# Shaping a minibinder against a PTS transporter subunit

The target is PTS sugar transporter subunit IIB from Anaerolineae.

Target sequence: MAKKIKIVTVCGCGLGSSLMAAQTIDKIVKEFGLTPKIEASDVGTAKGYASDIIITTTMLKSRVGEVPGTPVLAVKSFMNEDELREVMRPHLEEFKKKHNL

Starting binder: PSEKDFEKGLDKILDLMFKEMPEMSEEEKKQMRLDHRAFMAKNRNDRDLRLKLLRKMLKDTKSKEAKKAIRDFIKKFF

Computed backbone of the complex, before any changes:
Amino acid sequence: MAKKIKIVTVCGCGLGSSLMAAQTIDKIVKEFGLTPKIEASDVGTAKGYASDIIITTTMLKSRVGEVPGTPVLAVKSFMNEDELREVMRPHLEEFKKKHNL
Amino acid sequence: PSEKDFEKGLDKILDLMFKEMPEMSEEEKKQMRLDHRAFMAKNRNDRDLRLKLLRKMLKDTKSKEAKKAIRDFIKKFF
């Protein structure tokens, strides 16, 4: 069984935006040779997930707040693939090192 | 149907859904229109994924007007 990286997304509006986020994040994670498990959450429940990374928008980051032991990343748009890749890169690389991948 | 008609229909769906979200700023609405258009354009050759977004929007909205618009849009373009 391959180790999956658990990613929670917080998009805030429910206009199908969680699907768009998941599609983009799935592509990026796979580019790093990892298998993602992506769950969408609202602001109030994101902290309750046992995840490796939380990704939200710059507008929602302060509402999500700090989560001990879990990086909370922010992007302007989940459709900005280049921004998302660069924000995620150090955390994906750290995950690979942590799990000898 | 033209790509312009597709994009206009998509924007109309979003505008109906925005009525139930008065807390969204005009900047956020603008970004959401851009995001949805970009998603559809990027996935132009993936009919199933484009439908999946529209079905997710259908499930997410409580507006009967938006639901009808989404169903009509799917029937017209898919």

Every structure and binding outcome here is a computed prediction, with nothing measured.

1. How does M32Q stack up against the starting design? Ahead of it, with better predicted binding. Met32, on the binder's second helix, lies against the target's Cys13 and Leu15, while glutamine keeps only Leu15. The contacts don't explain why this polar side chain does better, but the variant becomes the current lead.

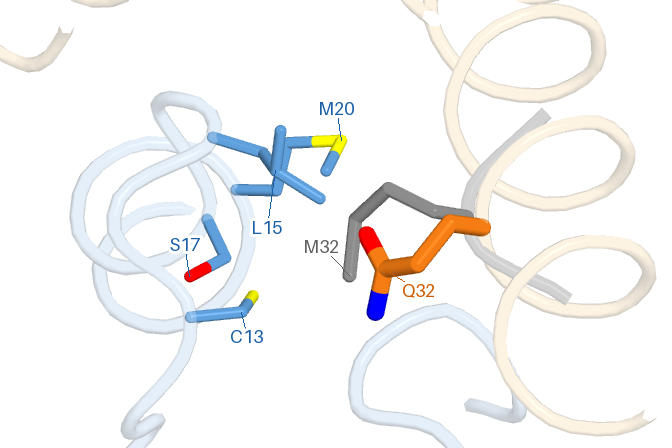
M32Q beside the target's Cys13, Leu15, Ser17 and Met20, with the old side chain gray, the new one orange and target residues blue. The close-ups each come from a single predicted structure, whose polar contacts are dashed; the discussion ignores those that don't recur across predictions.

2. Should F39L with D60L worry us or reassure us? It should worry us: predicted binding is far worse, and the variant has no reliable placement on the target. In the lead, Phe39 covers the target's Met20 and Met79, and Asp60, on the third helix, hydrogen-bonds to the target's Gly16 backbone. Leucine offers less surface than the ring and cannot make that bond, so either substitution could be responsible. Both are dropped.

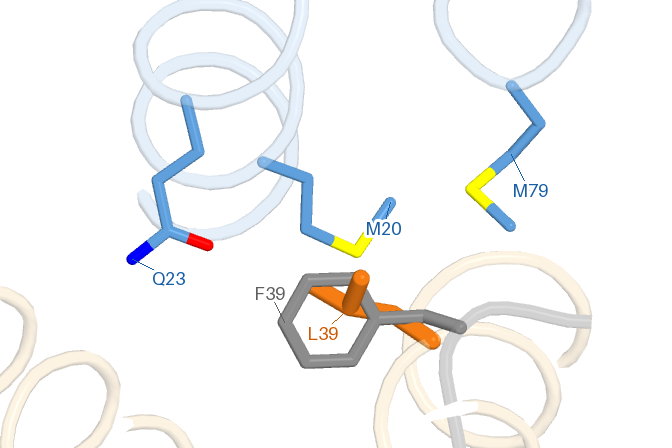
F39L with the target's Met20, Gln23 and Met79.

3. Is D35F plus K52E helpful or harmful to the complex? Very harmful, as modelled. Phe35 touches the target's Met20 and Met79 but loses aspartate's hydrogen bond to the target's Ser77, and the binder's Phe39 loses Met79. Glu52 meets the target's Leu19 as lysine did. The missing bond is a plausible cause, though the charge reversal may also matter. The lead stands.

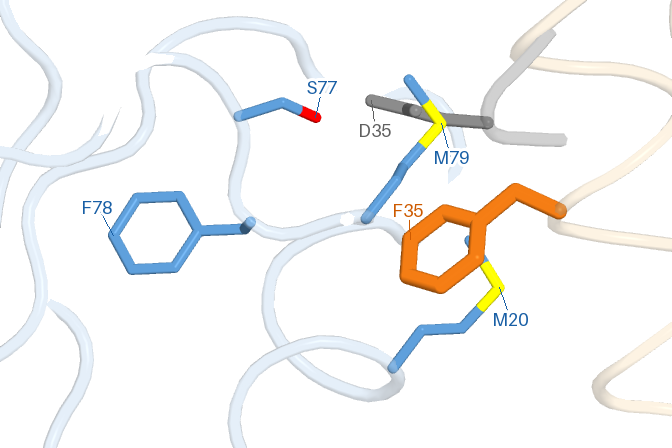
D35F with the target's Met20, Ser77, Phe78 and Met79.

4. What's the verdict on A38L and D60E? Favourable: computed binding improves, and both carry forward. Leu38, like alanine, only grazes the target's Met79. Glu60 keeps aspartate's contacts with the target's Gly14 and Gly16 and adds a hydrogen bond to the Leu15 backbone. Meanwhile, the binder's Leu49 gains the target's Leu19, and its Leu53 loses Met20. Backbone NH groups in a glycine-rich loop are natural partners for a carboxylate, so glutamate's reach may help, but its effect isn't isolated.

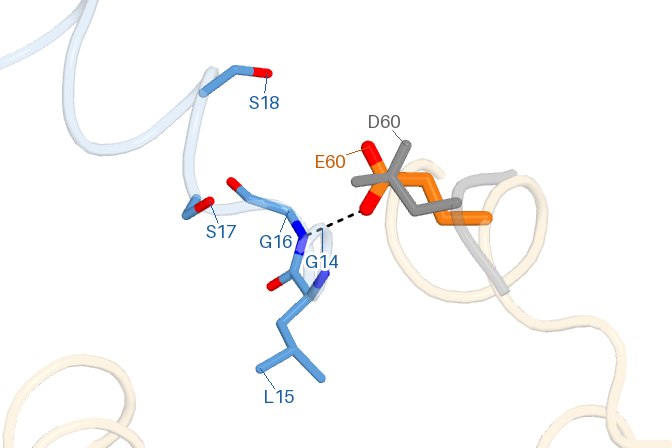
D60E at the target loop, showing Gly14, Leu15, Gly16, Ser17 and Ser18.

5. How does K75N compare with the current lead? Roughly level in predicted binding. Position 75 is on the binder's fourth helix, and neither lysine nor asparagine makes lasting contact with the target, which probably explains the indifference. Lys75 stays.

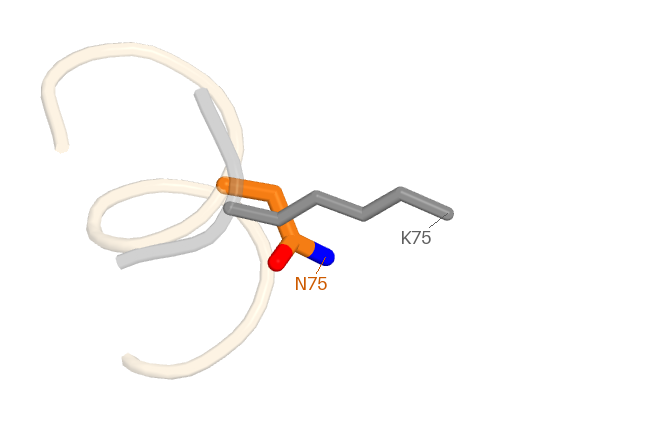
K75N, with no target residue close enough to be drawn.

6. Are L38F and L49Q cause for concern or for hope? Concern, since binding is predicted to worsen. Phe38 makes fuller contact with the target's Met79. Gln49, on the third helix, hydrogen-bonds to the target's Gln23 but gives up leucine's packing against Leu19 and Gln23. An exposed hydrogen bond competes with water and may not repay lost nonpolar contact, although the new ring could also be at fault. Neither is kept.

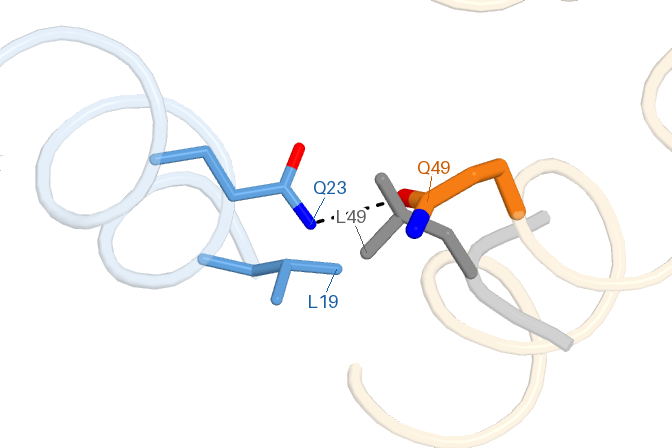
L49Q with the target's Leu19 and Gln23.

7. Do M21L and N43Y harm or help the complex? They help, according to the prediction, and both join the lead. Leu21, in the loop after the binder's first helix, retains methionine's contact with the target's Leu15. Asn43 had no stable partner, whereas tyrosine rests against the target's Gln23. The binder's Met24 also picks up Cys13 and its Leu53 regains Met20, while its Leu49 loses Leu19. The broad tyrosine ring plausibly extends the interface, but the pair shares the credit.

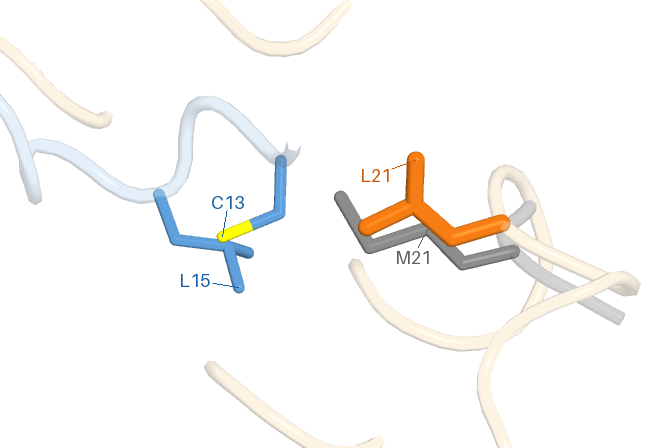
M21L with the target's Cys13 and Leu15.

8. What's the call on M57L with E60Q? Unfavourable, with weaker predicted binding, so both are discarded. Leu57 touches the target's Leu15 just as methionine did. Gln60 stays beside the target's Gly14 but loses both backbone hydrogen bonds, and the binder's Phe39 shifts from Gln23 to Leu19. Glutamine is nearly the shape of glutamate, which suggests the loop prefers the charged group, though M57L may contribute.

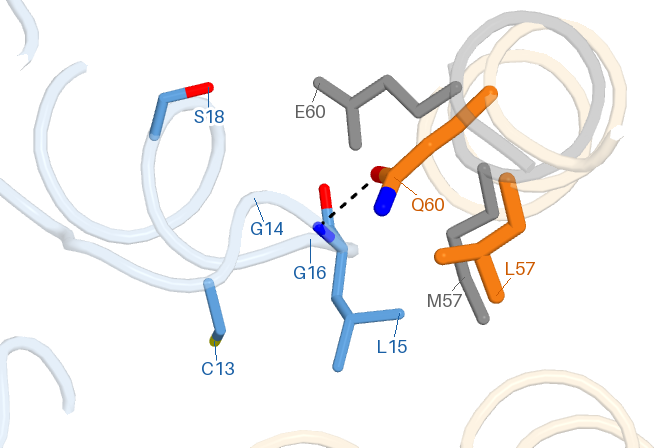
E60Q and M57L with the target's Cys13, Gly14, Leu15, Gly16 and Ser18.

9. Where do Y43Q and L53V stand against the current lead? Far behind it in modelled binding. Gln43 loses tyrosine's contact with the target's Gln23. On the third helix, Val53 still meets the target's Leu19 and Met20 but no longer reaches Gly16. The binder's Lys42 is no longer near the target's like-charged Lys27, yet any relief seems outweighed by the thinner packing from two smaller side chains. The lead is unchanged.

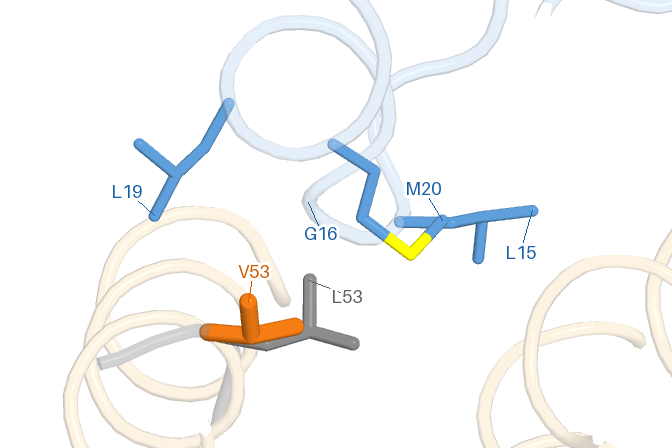
L53V with the target's Leu15, Gly16, Leu19 and Met20.

10. Should we be nervous or hopeful about E28L and L53K? Nervous: predicted binding falls sharply, and the model finds no convincing arrangement for the complex. In the lead, Glu28 lies against the target's Met59, and Leu53 sits among Gly16, Leu19 and Met20. Burying a lysine charge in that nonpolar patch is likely costly, though E28L cannot be cleared. Neither carries forward.

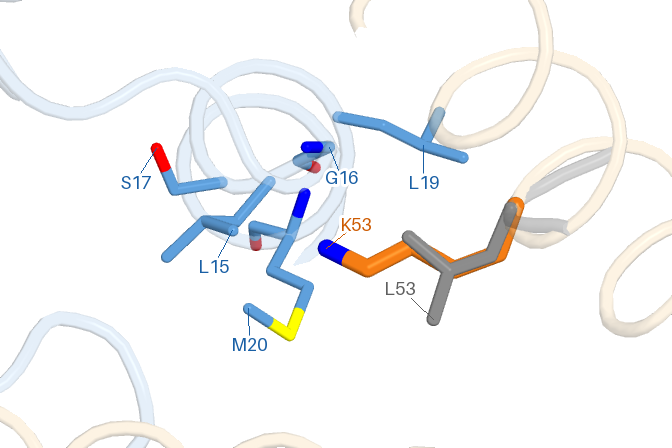
L53K laid onto the earlier design's pose, with the target's Leu15, Gly16, Ser17, Leu19 and Met20.

11. Are D35E and L49Y good or bad for the complex? Very bad in the calculation, which leaves the binding position uncertain. The lead's Asp35 bonds to the target's Ser77 and touches Met79, while its Leu49 leans on Gln23. Both replacements are larger, so glutamate may overshoot the serine or tyrosine may crowd its site. With no dependable structure, we can't say which, and both are set aside.

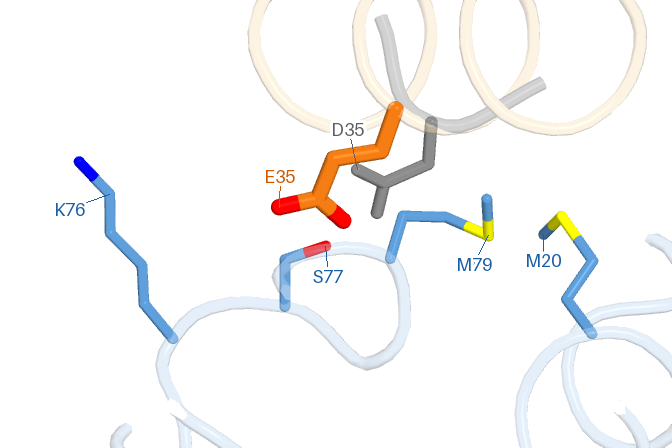
D35E laid onto the earlier design's pose, with the target's Met20, Lys76, Ser77 and Met79.

12. What's the verdict on H36Q with E60D? Unfavourable: binding is expected to weaken, so His36 and Glu60 remain. Gln36 preserves histidine's hydrogen bond to the target's Leu15 backbone but loses its contact with Met20, which the binder's Asp35 now touches. Asp60 makes both backbone bonds here, so glutamate's length isn't required for them. The lost histidine packing is a reasonable suspect, though not a proven one.

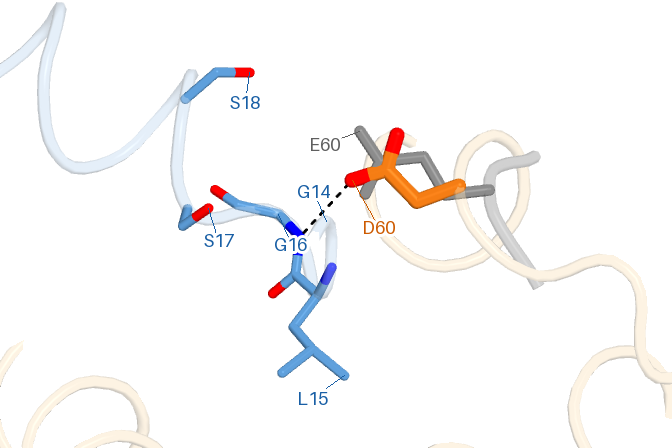
E60D with the target's Gly14, Leu15, Gly16, Ser17 and Ser18.

13. How does Y43R measure up to the current lead? Behind it in predicted binding. Arginine only brushes the target's Gln23 and Met79, whereas tyrosine sits firmly against Gln23. The binder's Leu38 gains contact with Met79, and its Lys42 is no longer close to the target's Lys27, but neither makes up the difference. This single substitution supports keeping Tyr43, probably because its rigid ring packs better than a flexible, charged chain.

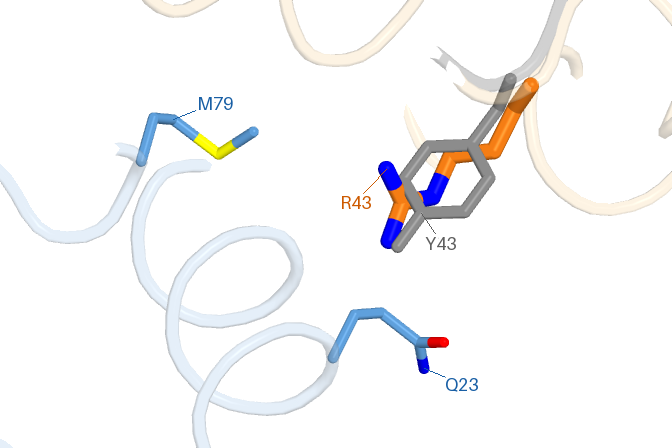
Y43R with the target's Gln23 and Met79.

14. Should D35V and F39E raise worries or hopes? Worries: computed binding is much poorer, with no trustworthy model of the complex. Valine cannot make Asp35's hydrogen bond to the target's Ser77. Glutamate puts a charge where Phe39 covers the target's Met20, Gln23 and Met79. Either could undermine the second helix's grip, and both are rejected.

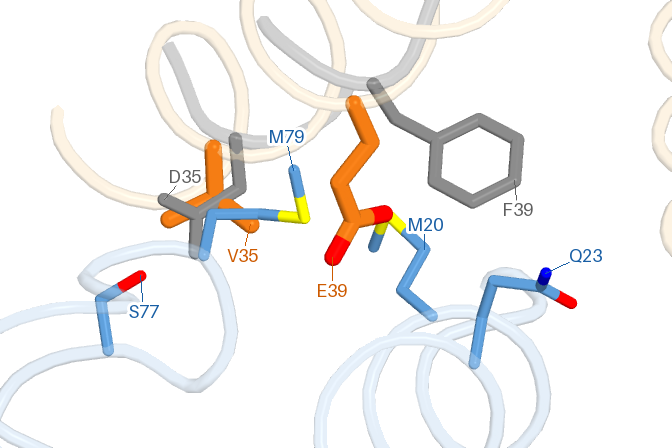
F39E and D35V laid onto the earlier design's pose, with the target's Met20, Gln23, Ser77 and Met79.

15. Is K52M plus E60Y harmful or helpful? Strongly harmful to predicted binding, so the lead holds. Met52 keeps lysine's contact with the target's Leu19. Tyr60 still touches the target's Gly14 but forms neither backbone hydrogen bond. The binder's Met24, Phe39 and Lys56 lose Cys13, Gln23 and Gly16 respectively, despite new contacts around Leu19 and Met20. A bulky ring may unsettle the loop's fit, although K52M isn't tested alone.

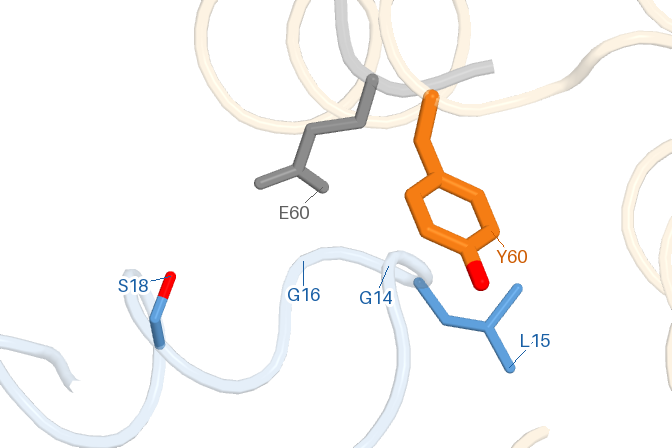
E60Y with the target's Gly14, Leu15, Gly16 and Ser18.

16. What should we make of M17I and E60A? They are unfavourable, with binding predicted to weaken, and neither is adopted. Ile17, on the first helix, still meets the target's Leu15. Ala60 remains by the target's Gly14 but cannot supply glutamate's hydrogen bonds. The binder's Leu21 loses Leu15, and its Phe39 and Tyr43 lose Gln23, while contacts again gather around Leu19 and Met20. This suggests the acid helps position the whole binder, though M17I may play a part.

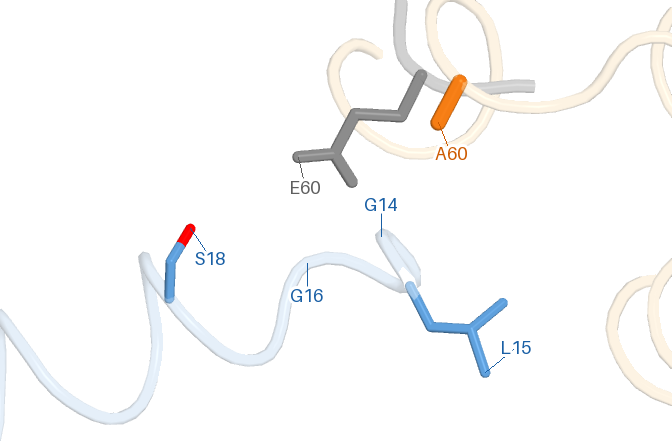
E60A with the target's Gly14, Leu15, Gly16 and Ser18.

The best design is the variant from trial 7, carrying M21L, M32Q, A38L, N43Y and D60E. Its interface is confidently modelled, and it is predicted to bind far better than the starting design.

Final binder: PSEKDFEKGLDKILDLMFKELPEMSEEEKKQQRLDHRLFMAKYRNDRDLRLKLLRKMLKETKSKEAKKAIRDFIKKFF

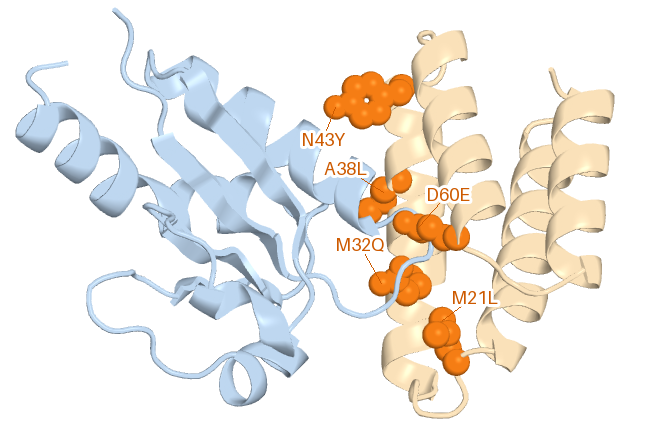
The final complex, with the target pale blue, the binder pale orange and side chains that differ from the start as orange spheres.

So what does this target want? The predictions favor an acid at binder position 60, facing the backbone of the target's Leu15 and Gly16. Glutamate features in the best design, and every variant without an acid there fares worse. They also favor Asp35 for the target's Ser77, and His36, which combines a bond to the target's Leu15 backbone with contact to Met20.

Around those polar anchors, the favored surface is largely nonpolar. The binder's Phe39 and Leu53 cover the target's Leu19, Met20 and Met79 between them, while its Tyr43 and Leu49 meet Gln23. Its Met17, Leu21, Gln32 and Met57 surround the target's Leu15, with glutamine preferred over methionine at 32. At the edge, the binder's Lys42 forms a salt bridge with the target's Glu81.

The predictions argue against shrinking or charging positions 39 and 53, removing the acid at 60, or replacing Asp35 or Tyr43. Most of that evidence comes from paired substitutions, and only the preferences at 32 and 43 are backed by single ones.